# Questions for a Nanobody: Reading an Interface One Edit at a Time

Our target is a ubiquitin-like domain-containing protein from Lymnaeoidea, a group of freshwater snails. Our binder is a nanobody, which reaches its target mostly through three loops, CDR1, CDR2 and CDR3. Residues are numbered sequentially along each chain.

The target: MMSGDAVRYCRIEFHCQINQRTISLHQADCGTLTRIMNLKKDLENVFGLPPDQQEWYIREIQLHNEQNLQYYGIKDNSGNRNPFKIFVKNR

The starting binder: QVQLQESGGGLVQPGGSLRLSCAASGFISDYNIMRWYRQAPGEEREFVAFILLSYNLTNYADSVKGRFTISRDNGKNTLYLQMNSLKPEDTAVYFCVASTRSGNKSWGQGTQVTVSS

Modelled complex:
Amino acid sequence: MMSGDAVRYCRIEFHCQINQRTISLHQADCGTLTRIMNLKKDLENVFGLPPDQQEWYIREIQLHNEQNLQYYGIKDNSGNRNPFKIFVKNR
Amino acid sequence: QVQLQESGGGLVQPGGSLRLSCAASGFISDYNIMRWYRQAPGEEREFVAFILLSYNLTNYADSVKGRFTISRDNGKNTLYLQMNSLKPEDTAVYFCVASTRSGNKSWGQGTQVTVSS
Repeated sequence: MMSGDAVRYCRIEFHCQINQRTISLHQADCGTLTRIMNLKKDLENVFGLPPDQQEWYIREIQLHNEQNLQYYGIKDNSGNRNPFKIFVKNR
Repeated sequence: QVQLQESGGGLVQPGGSLRLSCAASGFISDYNIMRWYRQAPGEEREFVAFILLSYNLTNYADSVKGRFTISRDNGKNTLYLQMNSLKPEDTAVYFCVASTRSGNKSWGQGTQVTVSS
């Protein structure tokens, strides 16, 4: 284990939505350099949706599978208690 | 394979609290989710709670939400279940389960919780 090493995490609050209404909330520590496709795979059972049916949004911007959270400006928020919000919509 | 040992069960009055522990030993690098299940006599095993380890994400059965809290220590070798406001309906053997991403499961031997006046 390399203490204090390069892995960067951010606290994310996922808002799972049906018809623009949030039906559940989940908080997770997500690696900011992890491909979004891999995050979707790991969280499939939490959202009850396979990755190809998960559409992730920050505000109006859709997050794409081949990118990571850092690409969208989401970075380590260890000094801030407010998690970043991502909306998860069923495709 | 990981070996799991539960402890912390016992007899408690309604409204009381217990904290269960699940000590994990052996080879644990492939396990990504840990769960608590419970089983009352003559009943099927019932999901209680899980934690998705690398995400620090928890989830609970409706029957225990707000009363039970799953957590782990900073060393990541011990899983806990804090049980508050215990009811007679919580009486069961509680099992700790570790699962790999591929679905392989390792079960502990269980610890008895009895809630009775």

How does this starting design sit? The model cannot place it reliably, so we begin without a trustworthy contact map. Every structure and every effect discussed here comes from a structure prediction model and its interface score; nothing has been measured. Each mutant is built on the best design so far, which we call the working design.

## 1. Tyr55Phe, Asn56Arg, Leu57Lys

Three neighbours in CDR2 change together: Tyr55 loses its hydroxyl, while Asn56 and Leu57 become positively charged. None has a dependable contact to start from. Do Tyr55Phe, Asn56Arg and Leu57Lys leave binding unchanged?

No, predicted binding goes down. The mutant has no reliable placement either, so the contacts cannot say why, or which edit matters. The working design stays as it is.

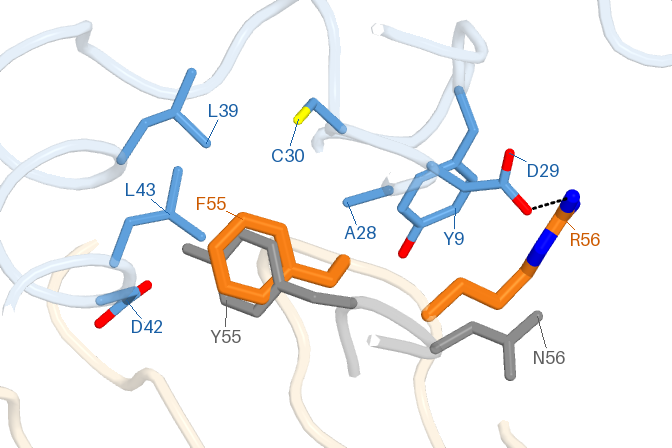
Tyr55Phe and Asn56Arg in close-up, old side chains gray and new ones orange, with target residues including Tyr9, Asp29 and Asp42 in blue. Dashes in these pictures mark polar contacts in a single prediction; the text follows the consensus of the predictions, so the two can differ.

## 2. Tyr55Gln, Arg101Gln

Now one edit falls in CDR2 and one in CDR3. Tyr55Gln removes an aromatic ring; Arg101Gln removes a positive charge. The old residues still have no trusted contacts. How do we classify the pair's effect on affinity: enhancing, neutral or detrimental?

Detrimental, by prediction. Again the model settles on no pose, and the contacts leave the drop unexplained. The mutant is set aside.

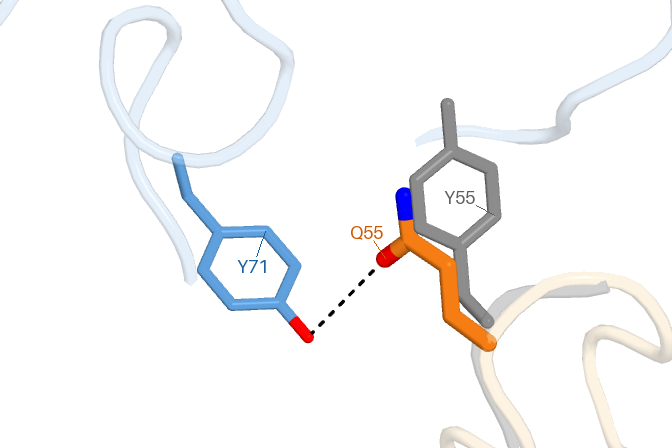
Tyr55Gln in close-up, with the old binder laid onto the new pose and the target's Tyr71 drawn.

## 3. Leu52Asp, Ser54Glu

What if CDR2 turns acidic? Leu52Asp replaces a greasy side chain with a negative one, and Ser54Glu adds a second negative charge nearby. Neither old residue has a dependable contact. Would this mutant outcompete the working design for the target?

Plausibly not; it is predicted to lose. No clear placement emerges, so we cannot trace the loss to a particular contact. The working design is kept.

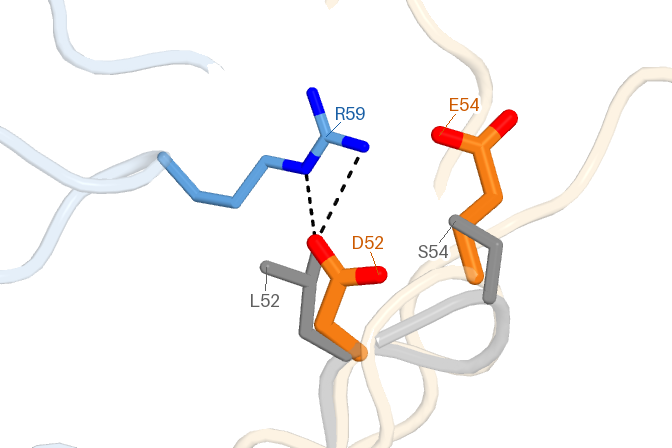
Leu52Asp and Ser54Glu in close-up, with the old binder laid onto the new pose and the target's Arg59 drawn.

## 4. Ser54Ala, Asn56Gly, Arg101Lys

Here the binder is trimmed. In CDR2, Ser54Ala and Asn56Gly strip away polar groups; in CDR3, Arg101Lys keeps the positive charge on a different side chain. The old contacts remain unknown. How would binding shift if the binder took on all three?

It would likely weaken. The pose is still unsettled, and nothing separates the three edits. We return to the working design.

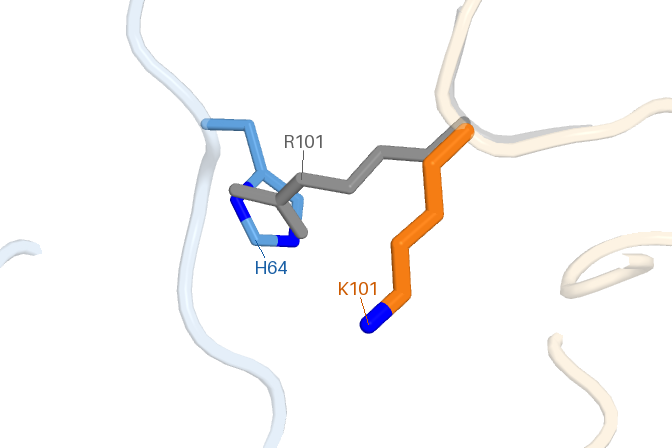
Arg101Lys in close-up, with the old binder laid onto the new pose and the target's His64 drawn.

## 5. Ile28Val

A single, modest edit in CDR1: Ile28Val trims a greasy side chain slightly. Ile28 has no contact we can rely on. Is the mutant a weaker or stronger partner for the target?

Stronger, it appears from the prediction. The binder now settles into a readable pose, yet Val28 itself makes no steady contact with the target, so the contacts do not explain the gain. This mutant becomes the working design.

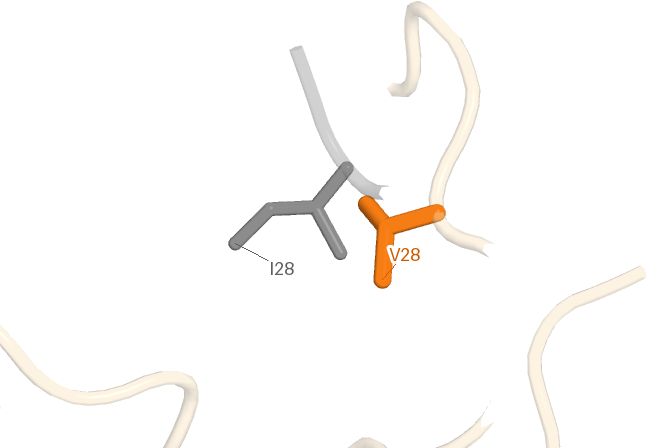
Ile28Val in close-up, with no target residue near enough to be drawn.

## 6. Phe27Leu

Next door in CDR1, Phe27Leu exchanges an aromatic side chain for a smaller greasy one. Phe27 has no lasting contact with the target. How would the edit change the interaction?

It likely wouldn't; the predicted strength is about the same. Leu27 makes no steady contact either, which fits a position away from the interface. The edit is not carried forward.

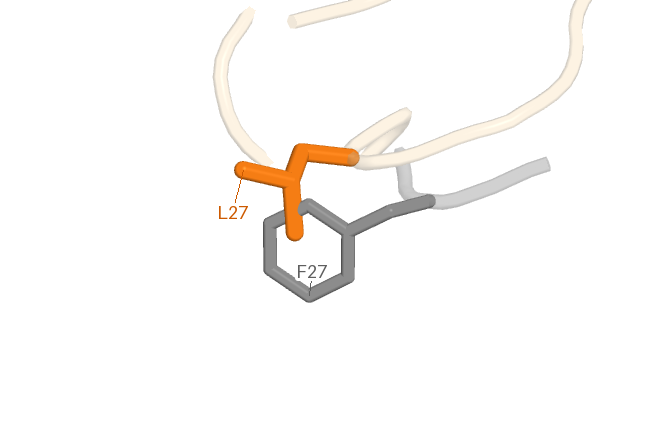
Phe27Leu in close-up, with no target residue near enough to be drawn.

## 7. Arg101Tyr

In CDR3, Arg101 forms a salt bridge with the target's Asp42. Arg101Tyr replaces that positive charge with a neutral aromatic ring. Does it leave binding unchanged?

No, predicted binding falls sharply, and the reliable pose disappears. Losing the charge pairing may contribute, though without a pose we cannot see what takes its place. The working design keeps Arg101.

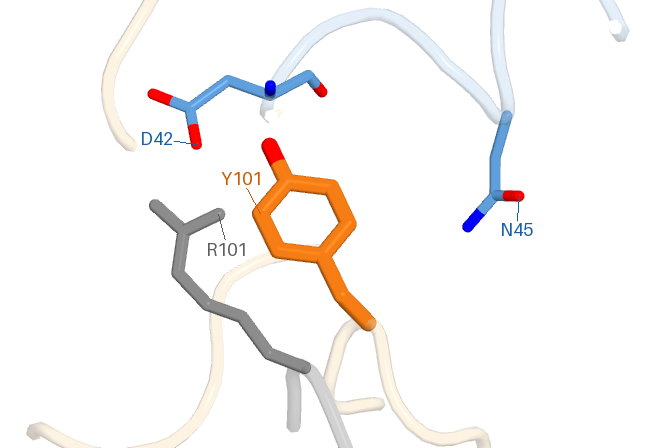
Arg101Tyr in close-up, with the variant laid onto the earlier design's pose and the target's Asp42 and Asn45 drawn.

## 8. Phe27Leu, Ser54Phe, Tyr55Val

Phe27Leu returns, now with two CDR2 edits. Phe27 has no steady contact, and Ser54 only grazes the target's Asp29. Tyr55 is busy: it packs against Ala28, Cys30, Leu39, Asp42 and Leu43, hydrogen-bonds to Asp42, and pairs backbone to backbone with Asp29. Is the combined effect enhancing, neutral or detrimental?

Enhancing, by a large predicted margin. The pose shifts. Leu27 now packs against Met2, while Phe54 packs against Val7 and Thr34 and shares a backbone-to-backbone hydrogen bond with Gly31. Val55 keeps only Asp42 and Leu43. Elsewhere, Asn32 hydrogen-bonds to Asp42, the backbone of Leu53 bonds to Tyr9, and Asn56 packs on Tyr9. In exchange, Asn56's backbone bond to Arg11 and Leu57's packing on Val46 are lost.

Phe54's large greasy ring probably suits Val7, but the three edits share the credit. This is the new working design.

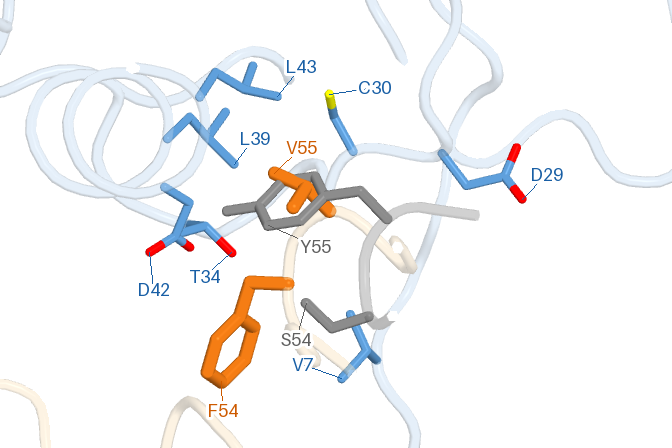
Ser54Phe and Tyr55Val in close-up, with target residues including Val7, Thr34, Asp42 and Leu43 drawn.

## 9. Arg101Tyr

The pose has moved, so the CDR3 question deserves asking again. Arg101 now packs on Asn38, hydrogen-bonds to its backbone, and keeps the salt bridge with Asp42. Would the Arg101Tyr mutant outcompete the working design?

No, plausibly it would lose, and by a wide predicted margin. Confidence in the pose vanishes too. The lost positive charge is again a reasonable suspect, not a proven one. Arg101 stays.

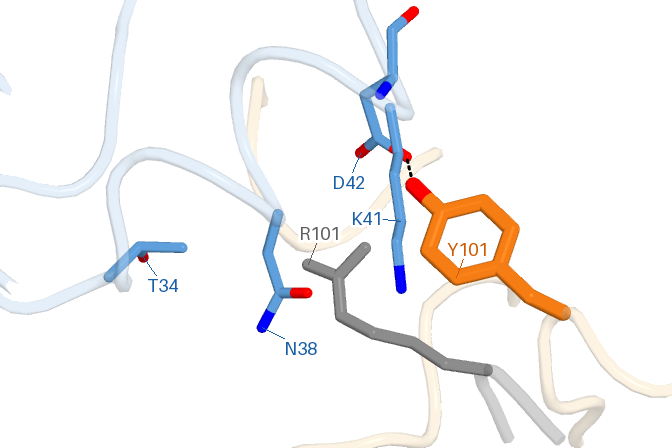
Arg101Tyr in close-up, with the target's Thr34, Asn38, Lys41 and Asp42 drawn.

## 10. Leu27Gln, Phe54Asp

Leu27 packs on Met2, and Phe54 covers Val7 and Thr34 while its backbone pairs with Gly31. Leu27Gln and Phe54Asp make both positions polar, the second one acidic. How would binding shift?

It would probably weaken, and greatly. Gln27 finds no steady contact. Asp54 keeps the backbone pairing and touches Thr34, but loses Val7 and brings its negative charge close to Asp42. Repulsion between like charges may well contribute, though the edits are not separated. The working design is unchanged.

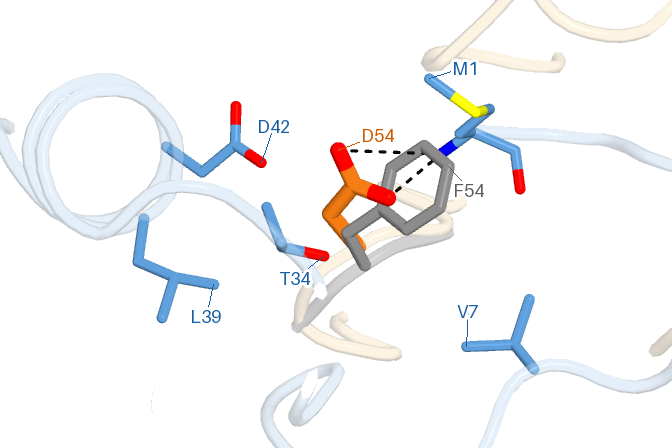
Phe54Asp in close-up, with target residues including Val7, Thr34 and Asp42 drawn.

## 11. Phe54His, Asn56Gln

Phe54His keeps an aromatic ring but makes it more polar; Asn56Gln lengthens a side chain that packs on Tyr9 and hydrogen-bonds to Asp29. Phe54 still covers Val7 and Thr34. Is this mutant a weaker or stronger partner?

Weaker, it appears, and the predicted drop is large. The pose is no longer dependable, so we cannot tell which change does the damage. Both old residues stay.

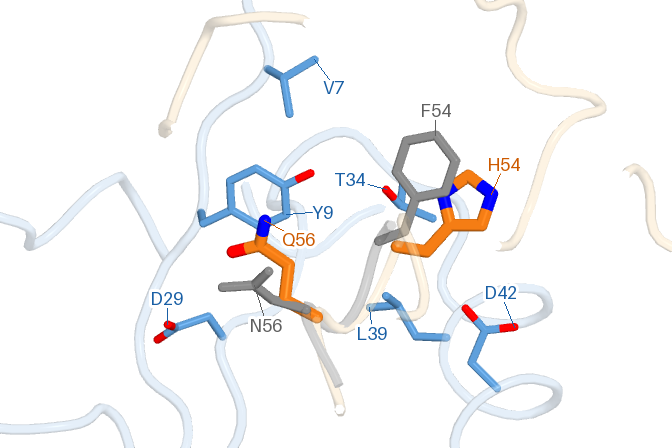
Phe54His and Asn56Gln in close-up, with target residues including Val7, Tyr9, Asp29 and Thr34 drawn.

## 12. Gly26Tyr, Arg101Tyr

Arg101Tyr comes back with a companion, Gly26Tyr in CDR1. Gly26 has no steady contact, while Arg101 still holds Asn38 and Asp42. How would the pair change the interaction?

It would strengthen it, according to the prediction. Tyr101 packs on Asn38, Lys41 and Asp42, and hydrogen-bonds to Asp42. A tyrosine can offer both a ring and a polar group, which may offset the lost charge. Yet Arg101Tyr alone did badly on this same background, so its partner seems to matter, even though Tyr26 makes no steady contact that would show how. The pair enters the working design.

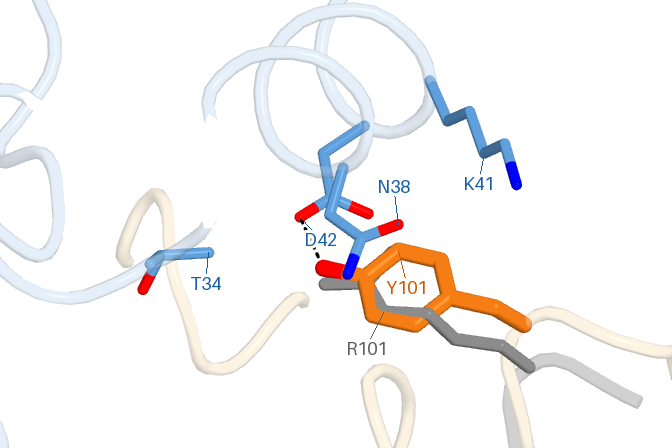
Arg101Tyr in close-up, with the target's Thr34, Asn38, Lys41 and Asp42 drawn.

## 13. Asn56Gly

Asn56 packs on Tyr9 and hydrogen-bonds to Asp29. Asn56Gly removes the side chain altogether, with no other edit to confuse us. Does it leave binding unchanged?

No, predicted binding goes down steeply. Gly56 only skims Asp29. Arg72 gains packing on Tyr9, but Asn74 loses its packing on Ala6 and Val7 and its hydrogen bond to Val7's backbone. The simplest inference is that glycine has no side chain with which to replace asparagine's contacts. Asn56 stays.

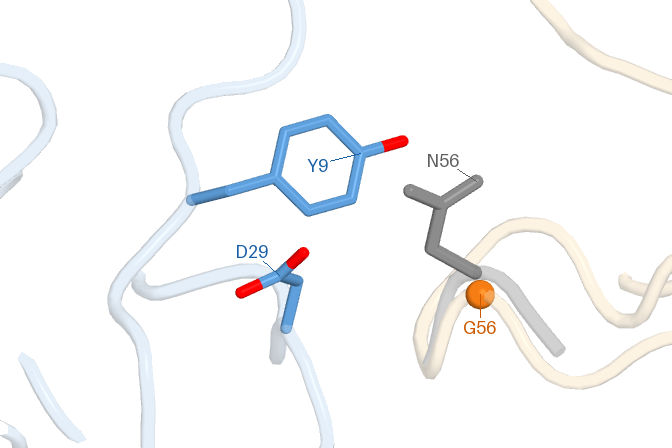
Asn56Gly in close-up, with the target's Tyr9 and Asp29 drawn.

## 14. Phe54Ala, Val55Tyr, Tyr101Arg

Can older choices work in the newer design? Val55Tyr and Tyr101Arg restore earlier residues, while Phe54Ala shrinks the ring resting on Val7 and Thr34. Val55 touches Asp42 and Leu43; Tyr101 touches Asn38, Lys41 and Asp42. Enhancing, neutral or detrimental?

Detrimental, with a large predicted loss. The pose shifts: Tyr55 regains its broad contacts and its bonds to Asp29 and Asp42, and Asn56's backbone bond to Arg11 and Leu57's packing on Val46 return. But Ala54 hardly meets Asp29, Arg101 finds nothing steady, and the contacts of Asn32 with Asp42 and of Leu53 and Asn56 with Tyr9 disappear. Alanine is probably too small to cover Phe54's patch, but the edits came together. None is kept.

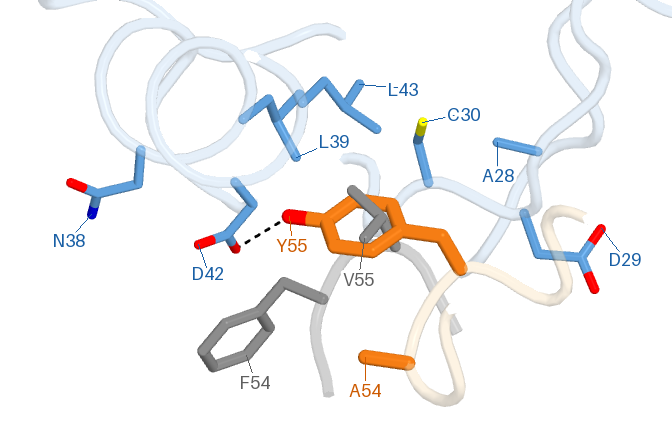
Phe54Ala and Val55Tyr in close-up, with target residues including Asp29, Cys30, Asp42 and Leu43 drawn.

## 15. Leu53Pro, Val55Met, Tyr101Ser

Leu53's backbone hydrogen-bonds to Tyr9, Val55 packs on Asp42 and Leu43, and Tyr101 grips the helix at Asn38, Lys41 and Asp42. Would a mutant with Leu53Pro, Val55Met and Tyr101Ser outcompete the working design?

No, plausibly it would lose by a wide margin. No reliable pose survives. Serine is too small to match tyrosine's packing, which may be part of the story, but the trial cannot divide the blame. The working design stands.

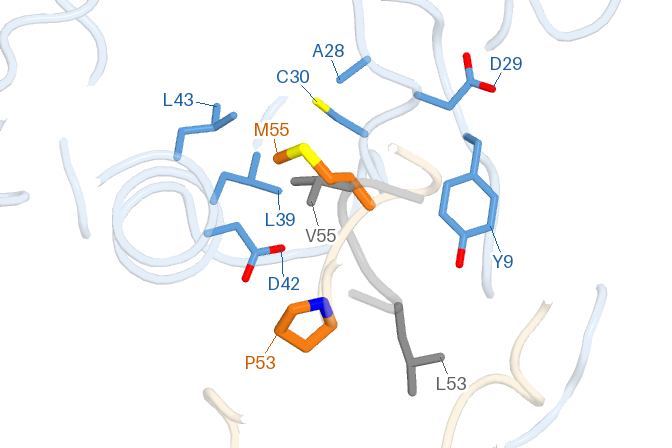
Leu53Pro and Val55Met in close-up, with target residues including Tyr9, Asp42 and Leu43 drawn.

## 16. Leu27Pro, Val55Phe, Tyr101Arg

Leu27 no longer has a steady contact in the working design. Val55 and Tyr101 keep theirs, on Asp42 and Leu43 and on Asn38, Lys41 and Asp42. How would binding shift with Leu27Pro, Val55Phe and Tyr101Arg?

It would likely weaken, and by a lot. The model loses its confident placement, leaving no contacts to explain the fall or single out an edit. All three are dropped.

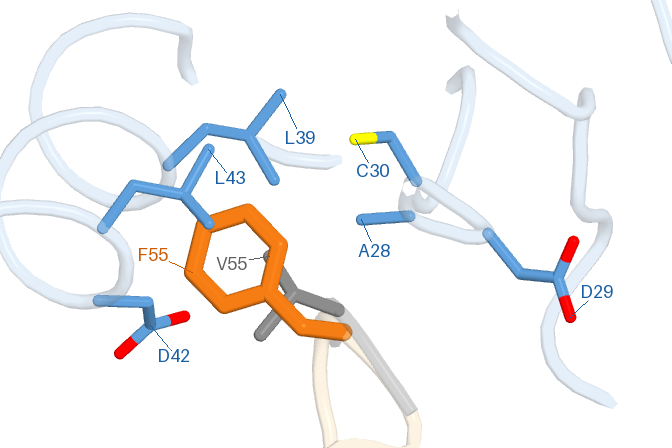
Val55Phe in close-up, with the variant laid onto the earlier design's pose and target residues including Asp29, Asp42 and Leu43 drawn.

## 17. Leu52Lys

Leu52, in CDR2, just brushes the target's Asp42. Leu52Lys puts a positive charge there, and it comes alone. Is the mutant a weaker or stronger partner?

Stronger, it appears from the prediction. Lys52 packs on Asp42 and hydrogen-bonds to its backbone. A positive side chain beside an acidic residue is a plausible reason for the gain. The edit is carried forward.

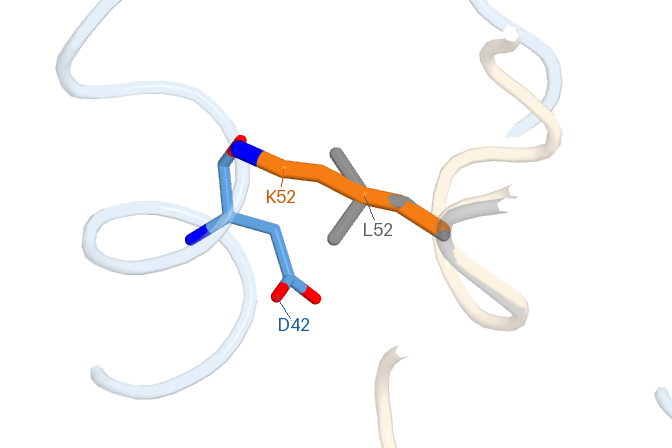
Leu52Lys in close-up, with the target's Asp42 drawn.

## What this target wants from a binder

The Leu52Lys mutant is the overall best, predicted to be far better than the starting design, with a confident modelled interface.

The final binder: QVQLQESGGGLVQPGGSLRLSCAASYLVSDYNIMRWYRQAPGEEREFVAFIKLFVNLTNYADSVKGRFTISRDNGKNTLYLQMNSLKPEDTAVYFCVASTYSGNKSWGQGTQVTVSS

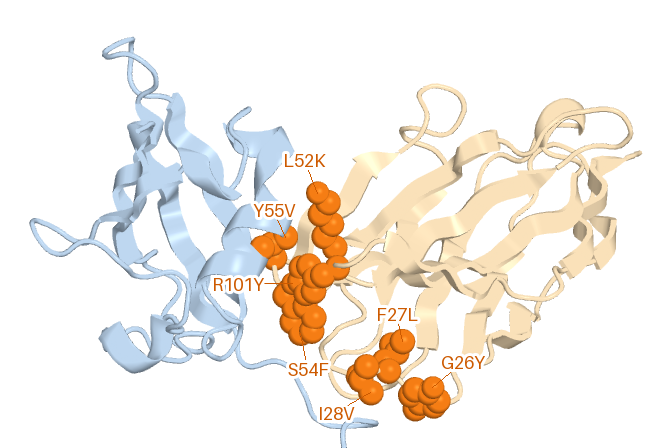
The whole final complex, target pale blue and binder pale orange, with side chains that differ from the start shown as orange spheres.

So what do the predictions favor? CDR2 carries most of the interface. Position 52 favors a positive side chain beside Asp42. Position 54 favors a large, greasy aromatic over Val7 and Thr34; alanine, histidine and acids all fared worse there, though always alongside other edits. At 55, compact valine fits the current pose, while the bulkier alternatives failed only in company. Position 56 wants asparagine, reaching Tyr9 and Asp29, and the glycine edit alone supports this.

In CDR3, Tyr101 serves Asn38, Lys41 and Asp42, but its success was seen only with Tyr26. Around these, Asn32 bonds to Asp42, Leu53's backbone and Arg72 bond to Tyr9, Asn74 meets Ala6 and Val7, and Asn77 bonds to Ser3; these are worth preserving.

What should we avoid? Above all, negative charge near Asp42, and small or missing side chains where Phe54 and Asn56 now sit. And we should stay modest about CDR1: Ile28Val helped and Tyr26 seems to, without contacts that tell us why.